Fitting an antibody Fv to a YncE family protein

The surface this antibody covers is made mostly of beta strands, with a few adjoining loops. It presents a spread of hydrophobic side chains interrupted by acidic ones. The target is a YncE family protein, possibly just one domain of it.

Target sequence: MIFYNAALKHLYVAVGNPGVIDIFDTEKLECIETVTTEAGAHTLAFDPSQNKVYAFLPQSHRAAAFIDQN

Starting Fv: VH: QVQLQESGGGLVQPRGSLKLSCAASGFTFRNYEMNWVRQAPGKGLEWVARIANIAHGSATYYADSVRDRFTISRDDSQSMLYLQMNNLKTEDTGIYYCVRSKIFFLFAYWGQGTTLTVSS VL: DIQLTQSPSSLAVSAGEKVTMNCKSSQNLYHENFGKNLLAWYRQKPGQSPKLLIYWGSNRYSGVPDRFTGSGSGTDFTLTISSVQAEDLAVYYCKQDTPSTTFGGGTKLEIK

Binder residues carry H: for the heavy chain or L: for the light chain, target residues have no prefix, and numbering is sequential along each chain. All structures and binding effects are computed, and would need confirming by experiment. Each mutant is built on, and compared with, the best design so far, called the current lead.

The first replacement is H:F104L, in CDR-H3, where phenylalanine packs against I2 and L11. It is predicted to raise binding and becomes the current lead. Leucine keeps only L11. Nearby, H:I103 gains E30, while H:K102 loses a hydrogen bond to the K28 backbone and H:L106 leaves L29. A smaller hydrophobic side chain may let the loop settle more comfortably.

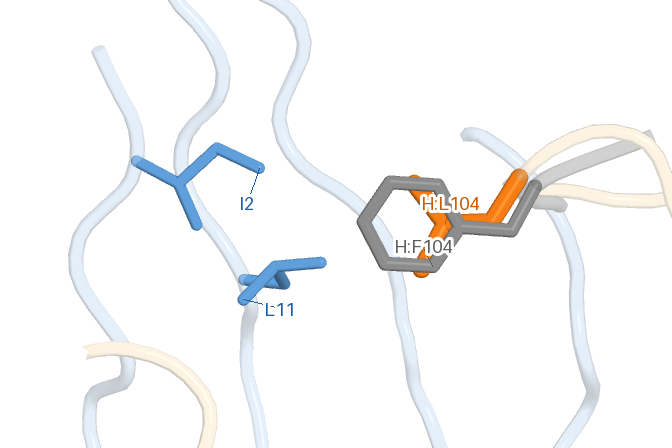
H:F104L beside I2 and L11, with the old side chain gray, the new one orange and target residues blue. The close-ups each come from a single predicted structure, whose polar contacts are dashed; only those that persist from model to model count as bonds in the text.

H:R100Y replaces a CDR-H3 arginine that forms a salt bridge with E30. Predicted binding is flat, and the lead stays. Tyrosine makes no steady target contact, and H:I103 trades E30 for L11. The bridge seems dispensable, perhaps because H:K102 also pairs with E30.

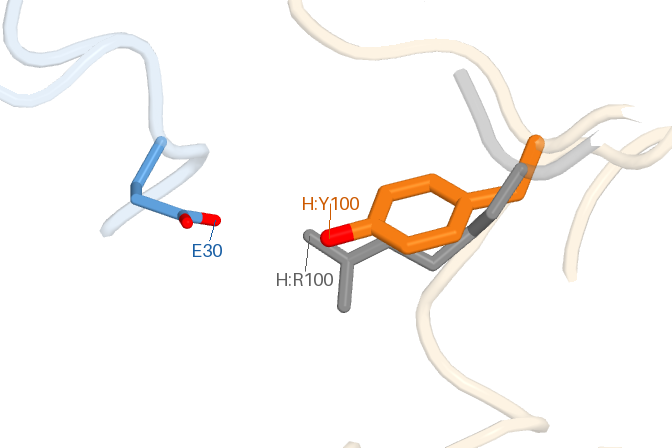
H:R100Y with target residue E30.

In CDR-H1, H:Y32L removes a tyrosine that hydrogen-bonds to E30. The model suggests no real change in binding, and the replacement is set aside. Leucine has no steady contact, so a second polar link to E30 appears individually expendable.

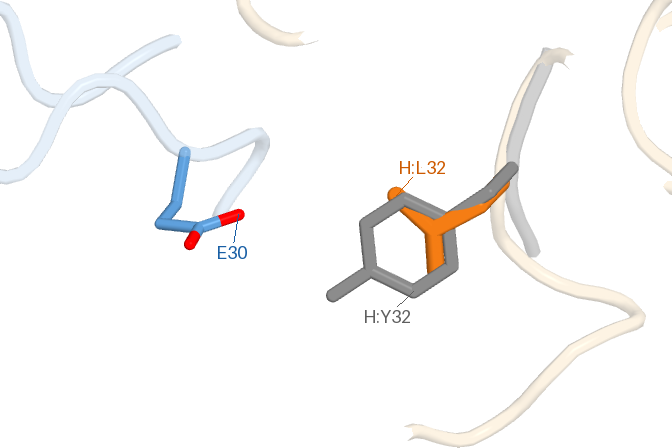
H:Y32L with target residue E30.

L:N33T alters a CDR-L1 asparagine that hydrogen-bonds to the backbone of I2. This mutant is expected to bind worse than the lead. Threonine packs against I2 and F3 but lacks the bond. Either that loss or an awkward fit of its branched side chain could be responsible.

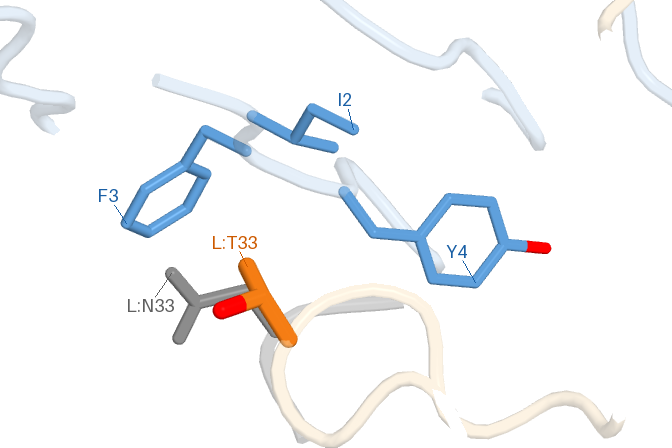
L:N33T with I2, F3 and Y4.

L:N33M/L:W56V changes the same asparagine along with a CDR-L2 tryptophan that rests on T26 and L29. The predicted effect is a large drop in binding. The model cannot place the antibody reliably, so there are no new contacts to read. Methionine may crowd the strand and valine may leave a gap, but their effects cannot be separated.

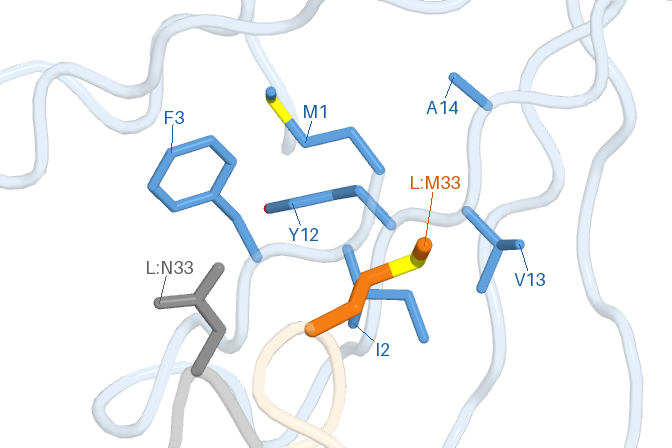
L:N33M, laid onto the earlier design's pose, with M1, I2, F3, Y12, V13 and A14.

L:N33G/L:D97N again replaces the asparagine bonded to I2, together with a CDR-L3 aspartate that has no steady contact. Computed binding holds steady, and the lead is unchanged. Glycine only grazes I2, F3 and Y4, and L:N97 stays uninvolved. Unless the second replacement compensates, the hydrogen bond is optional, and threonine's difficulty is more likely its shape.

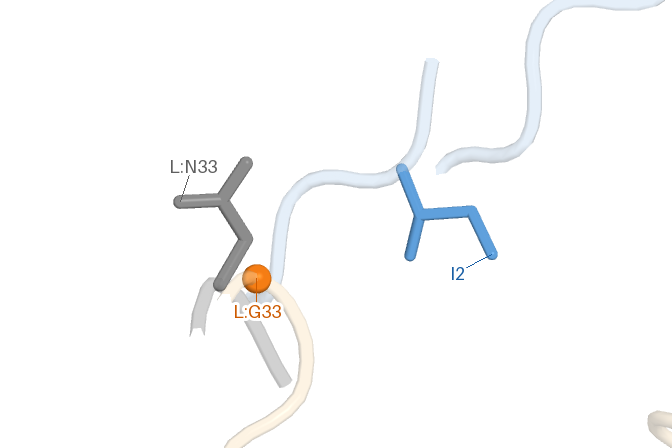
L:N33G with target residue I2.

H:H56Y enlarges a CDR-H2 histidine that packs against V15, V20 and D22 and hydrogen-bonds to D22. It is predicted to lower binding. Tyrosine keeps V15 and both interactions with D22 but loses V20, and neighboring H:A55 leaves T34. The longer side chain probably sits less snugly.

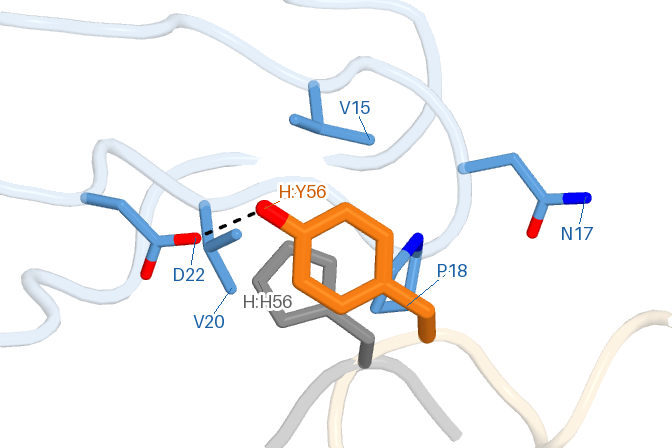
H:H56Y with V15, N17, P18, V20 and D22.

H:H56Y/H:K102F repeats that replacement and also changes the CDR-H3 lysine that packs on L29 and pairs with E30. Predicted binding is sharply down, and no trustworthy pose emerges. Since tyrosine alone costs less, phenylalanine seems to add to the damage, at least in this combination.

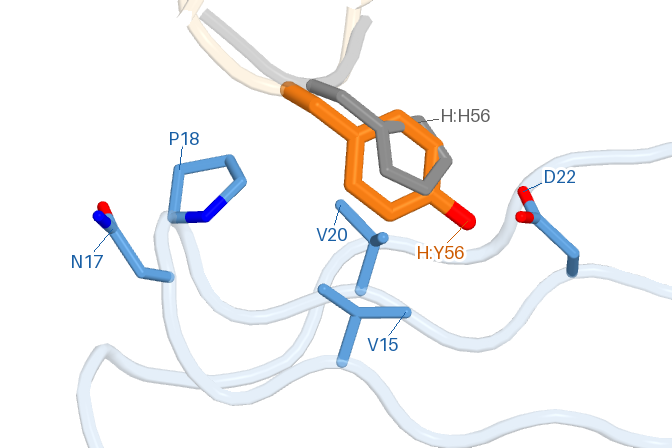
H:H56Y, laid onto the earlier design's pose, with V15, N17, P18, V20 and D22.

L:Y55D replaces a framework tyrosine that lies against L29. The modeled binding is far looser, with no dependable placement of the antibody. Aspartate puts a charge where an aromatic ring covers a leucine, and burying it there would probably be costly.

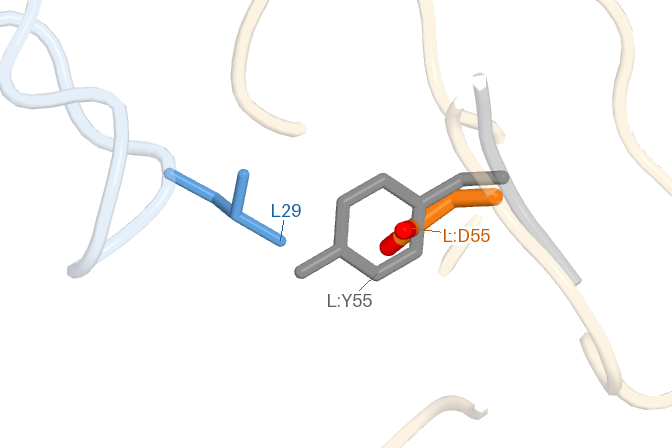
L:Y55D, laid onto the earlier design's pose, with L29.

H:K102L now changes the lysine touching L29 and E30 on its own. The mutant is expected to bind better, and the lead becomes H:K102L/H:F104L. Leucine gives up the salt bridge but keeps L29, and H:L104 gains F24. This position apparently benefits more from aliphatic packing than from charge. The phenylalanine tried earlier may be too bulky, though it is never tested alone.

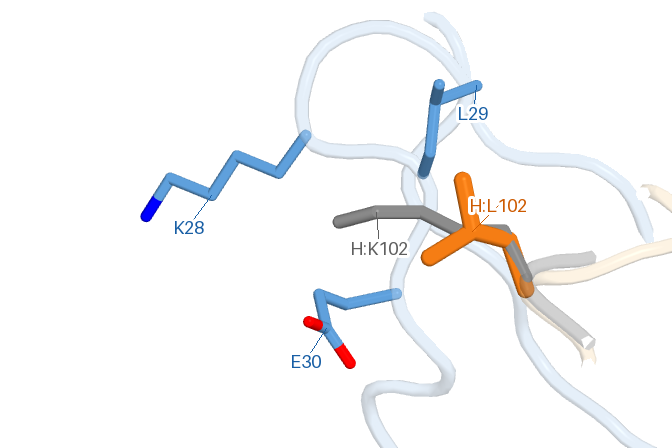
H:K102L with K28, L29 and E30.

L:Y55D, which removes the ring lying against L29, is tried again on this lead. The predicted effect is again a severe loss, with no reliable pose. Leucine at H:102 evidently cannot make up for it.

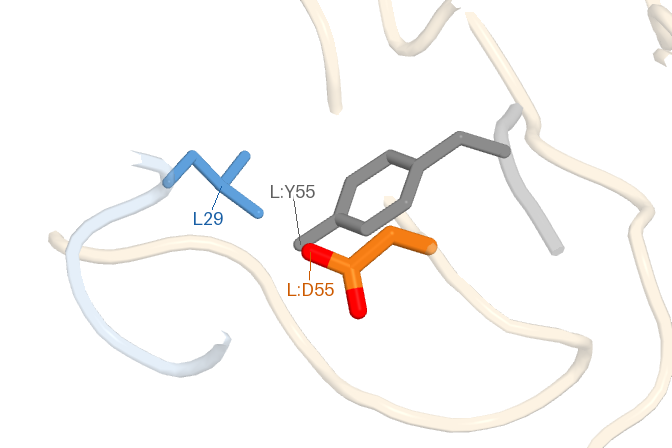
L:Y55D with target residue L29.

H:L104W puts tryptophan in place of the leucine packed against L11 and F24. Computed binding deteriorates. Tryptophan touches I2 and L11, as the original phenylalanine did, but misses F24, and H:Y32 loses its bond to E30. Leucine outperforms both aromatics, which suggests that fit matters more here than hydrophobic bulk.

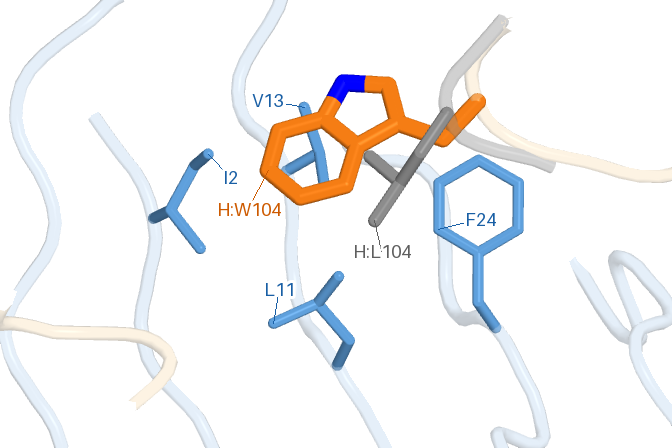
H:L104W with I2, L11, V13 and F24.

L:T101S trims a CDR-L3 threonine with no steady target contact. Predicted binding is unchanged, and the lead stays. Serine makes no contact either, so the missing methyl group probably has little bearing on the interface.

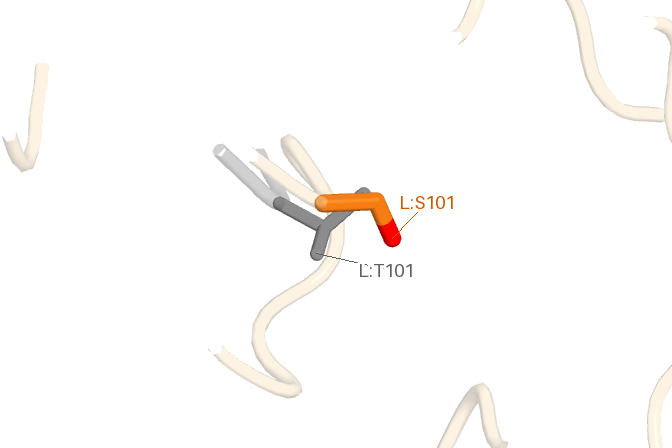
L:T101S, with no target residue close enough to draw.

L:F34A removes a CDR-L1 ring that packs against Y4, L11 and T26. Predicted binding falls steeply. Alanine only brushes I2, Y4 and L11, and although L:K36 reaches Y4, H:L104 loses F24 and H:I103 loses E30. The ring likely fills space that a methyl group cannot, and may help seat CDR-H3.

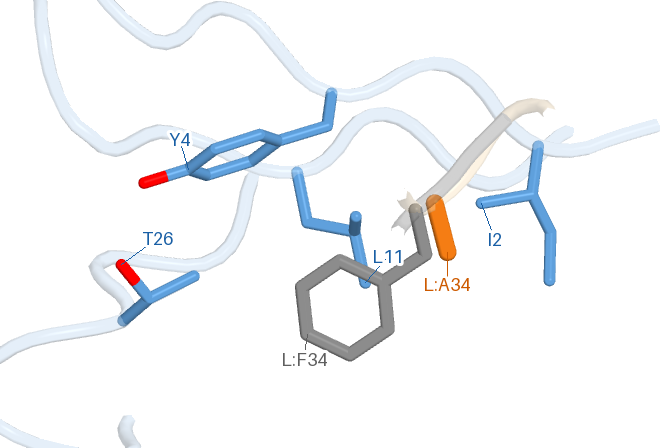
L:F34A with I2, Y4, L11 and T26.

H:G57R/L:K36R changes a CDR-H2 glycine that just grazes P18 and a CDR-L1 lysine with no steady contact. The model suggests tighter binding, and both replacements join the lead. H:R57 packs against P18, as H:H56 now does too, while L:R36 only skims Y4. Better coverage of the proline is a plausible reason, but neither arginine is tested alone.

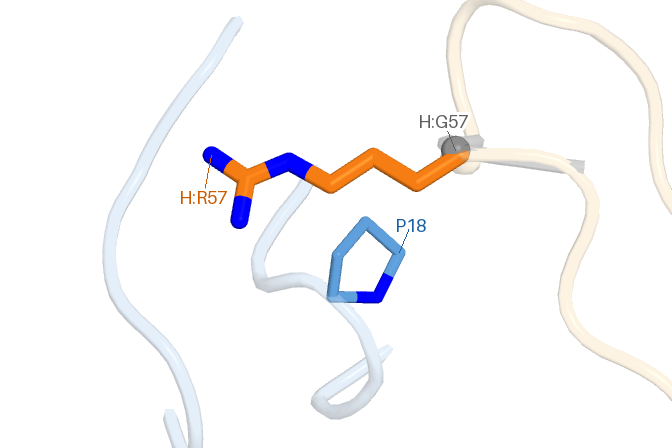
H:G57R with target residue P18.

H:Y32R/H:H56F replaces the tyrosine bonded to E30 and the histidine that bonds to D22 and packs on V15, P18 and V20. This mutant is expected to bind far worse. H:R32 finds no steady partner, and H:F56, unable to hydrogen-bond through its ring, keeps only V15. H:R57 and L:R36 gain hydrogen bonds to N17 and Y4, but CDR-H2 loses P18 and T34. The earlier substitutions at these positions point toward H:H56F as the likelier cause, without isolating it.

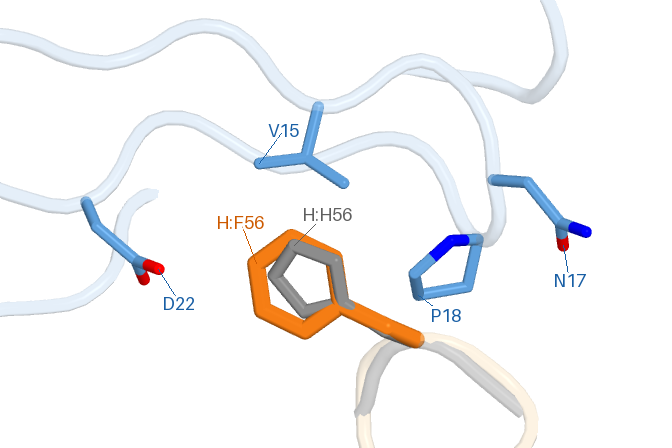
H:H56F with V15, N17, P18 and D22, the old binder laid onto the new pose.

H:N31H/L:D97N changes residues in CDR-H1 and CDR-L3 that have no steady target contact. The predicted effect is negligible, and neither is kept. Both new side chains remain uninvolved, while H:Y32 gains packing on E30 and H:I103 loses it.

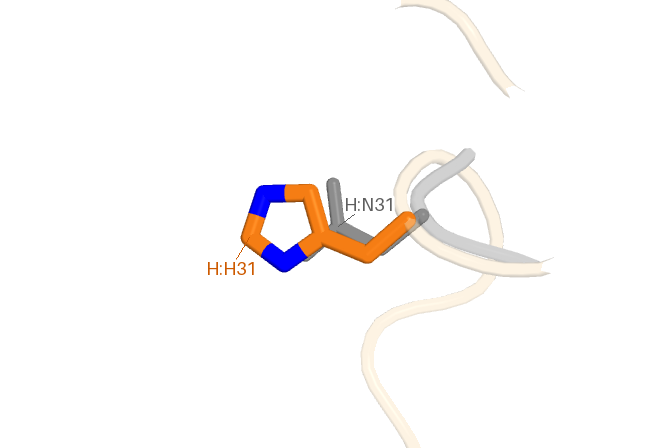
H:N31H, with no target residue close enough to draw.

The best design overall is H:G57R/H:K102L/H:F104L/L:K36R. It is predicted to bind far better than the starting Fv, though its modeled interface is only moderately confident.

Final Fv: VH: QVQLQESGGGLVQPRGSLKLSCAASGFTFRNYEMNWVRQAPGKGLEWVARIANIAHRSATYYADSVRDRFTISRDDSQSMLYLQMNNLKTEDTGIYYCVRSLILFLFAYWGQGTTLTVSS VL: DIQLTQSPSSLAVSAGEKVTMNCKSSQNLYHENFGRNLLAWYRQKPGQSPKLLIYWGSNRYSGVPDRFTGSGSGTDFTLTISSVQAEDLAVYYCKQDTPSTTFGGGTKLEIK

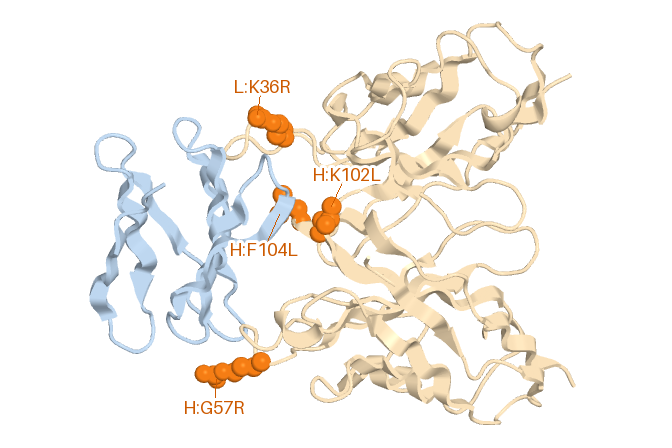
The final complex, with the target pale blue, the binder pale orange and side chains that differ from the start as orange spheres.

For this target, the predictions favor well-fitted hydrophobic cover over L29, L11 and F24. Leucines at H:102 and H:104 flank H:I103 to provide it from CDR-H3. The light chain adds rings: L:Y55, L:W56 and L:Y61 around L29, and L:F34 against Y4, L11 and T26. In CDR-H2, they favor histidine at H:56, which combines packing on V15 and V20 with a hydrogen bond to D22, and arginine at H:57 against P18, tested only alongside L:K36R. Asparagine suits L:33 at the I2 backbone, with glycine apparently tolerated, and no single polar link to E30 appears essential. The changes to avoid are aspartate at L:55, loss of the ring at L:34, threonine at L:33, and larger aromatic side chains at H:56 or H:104.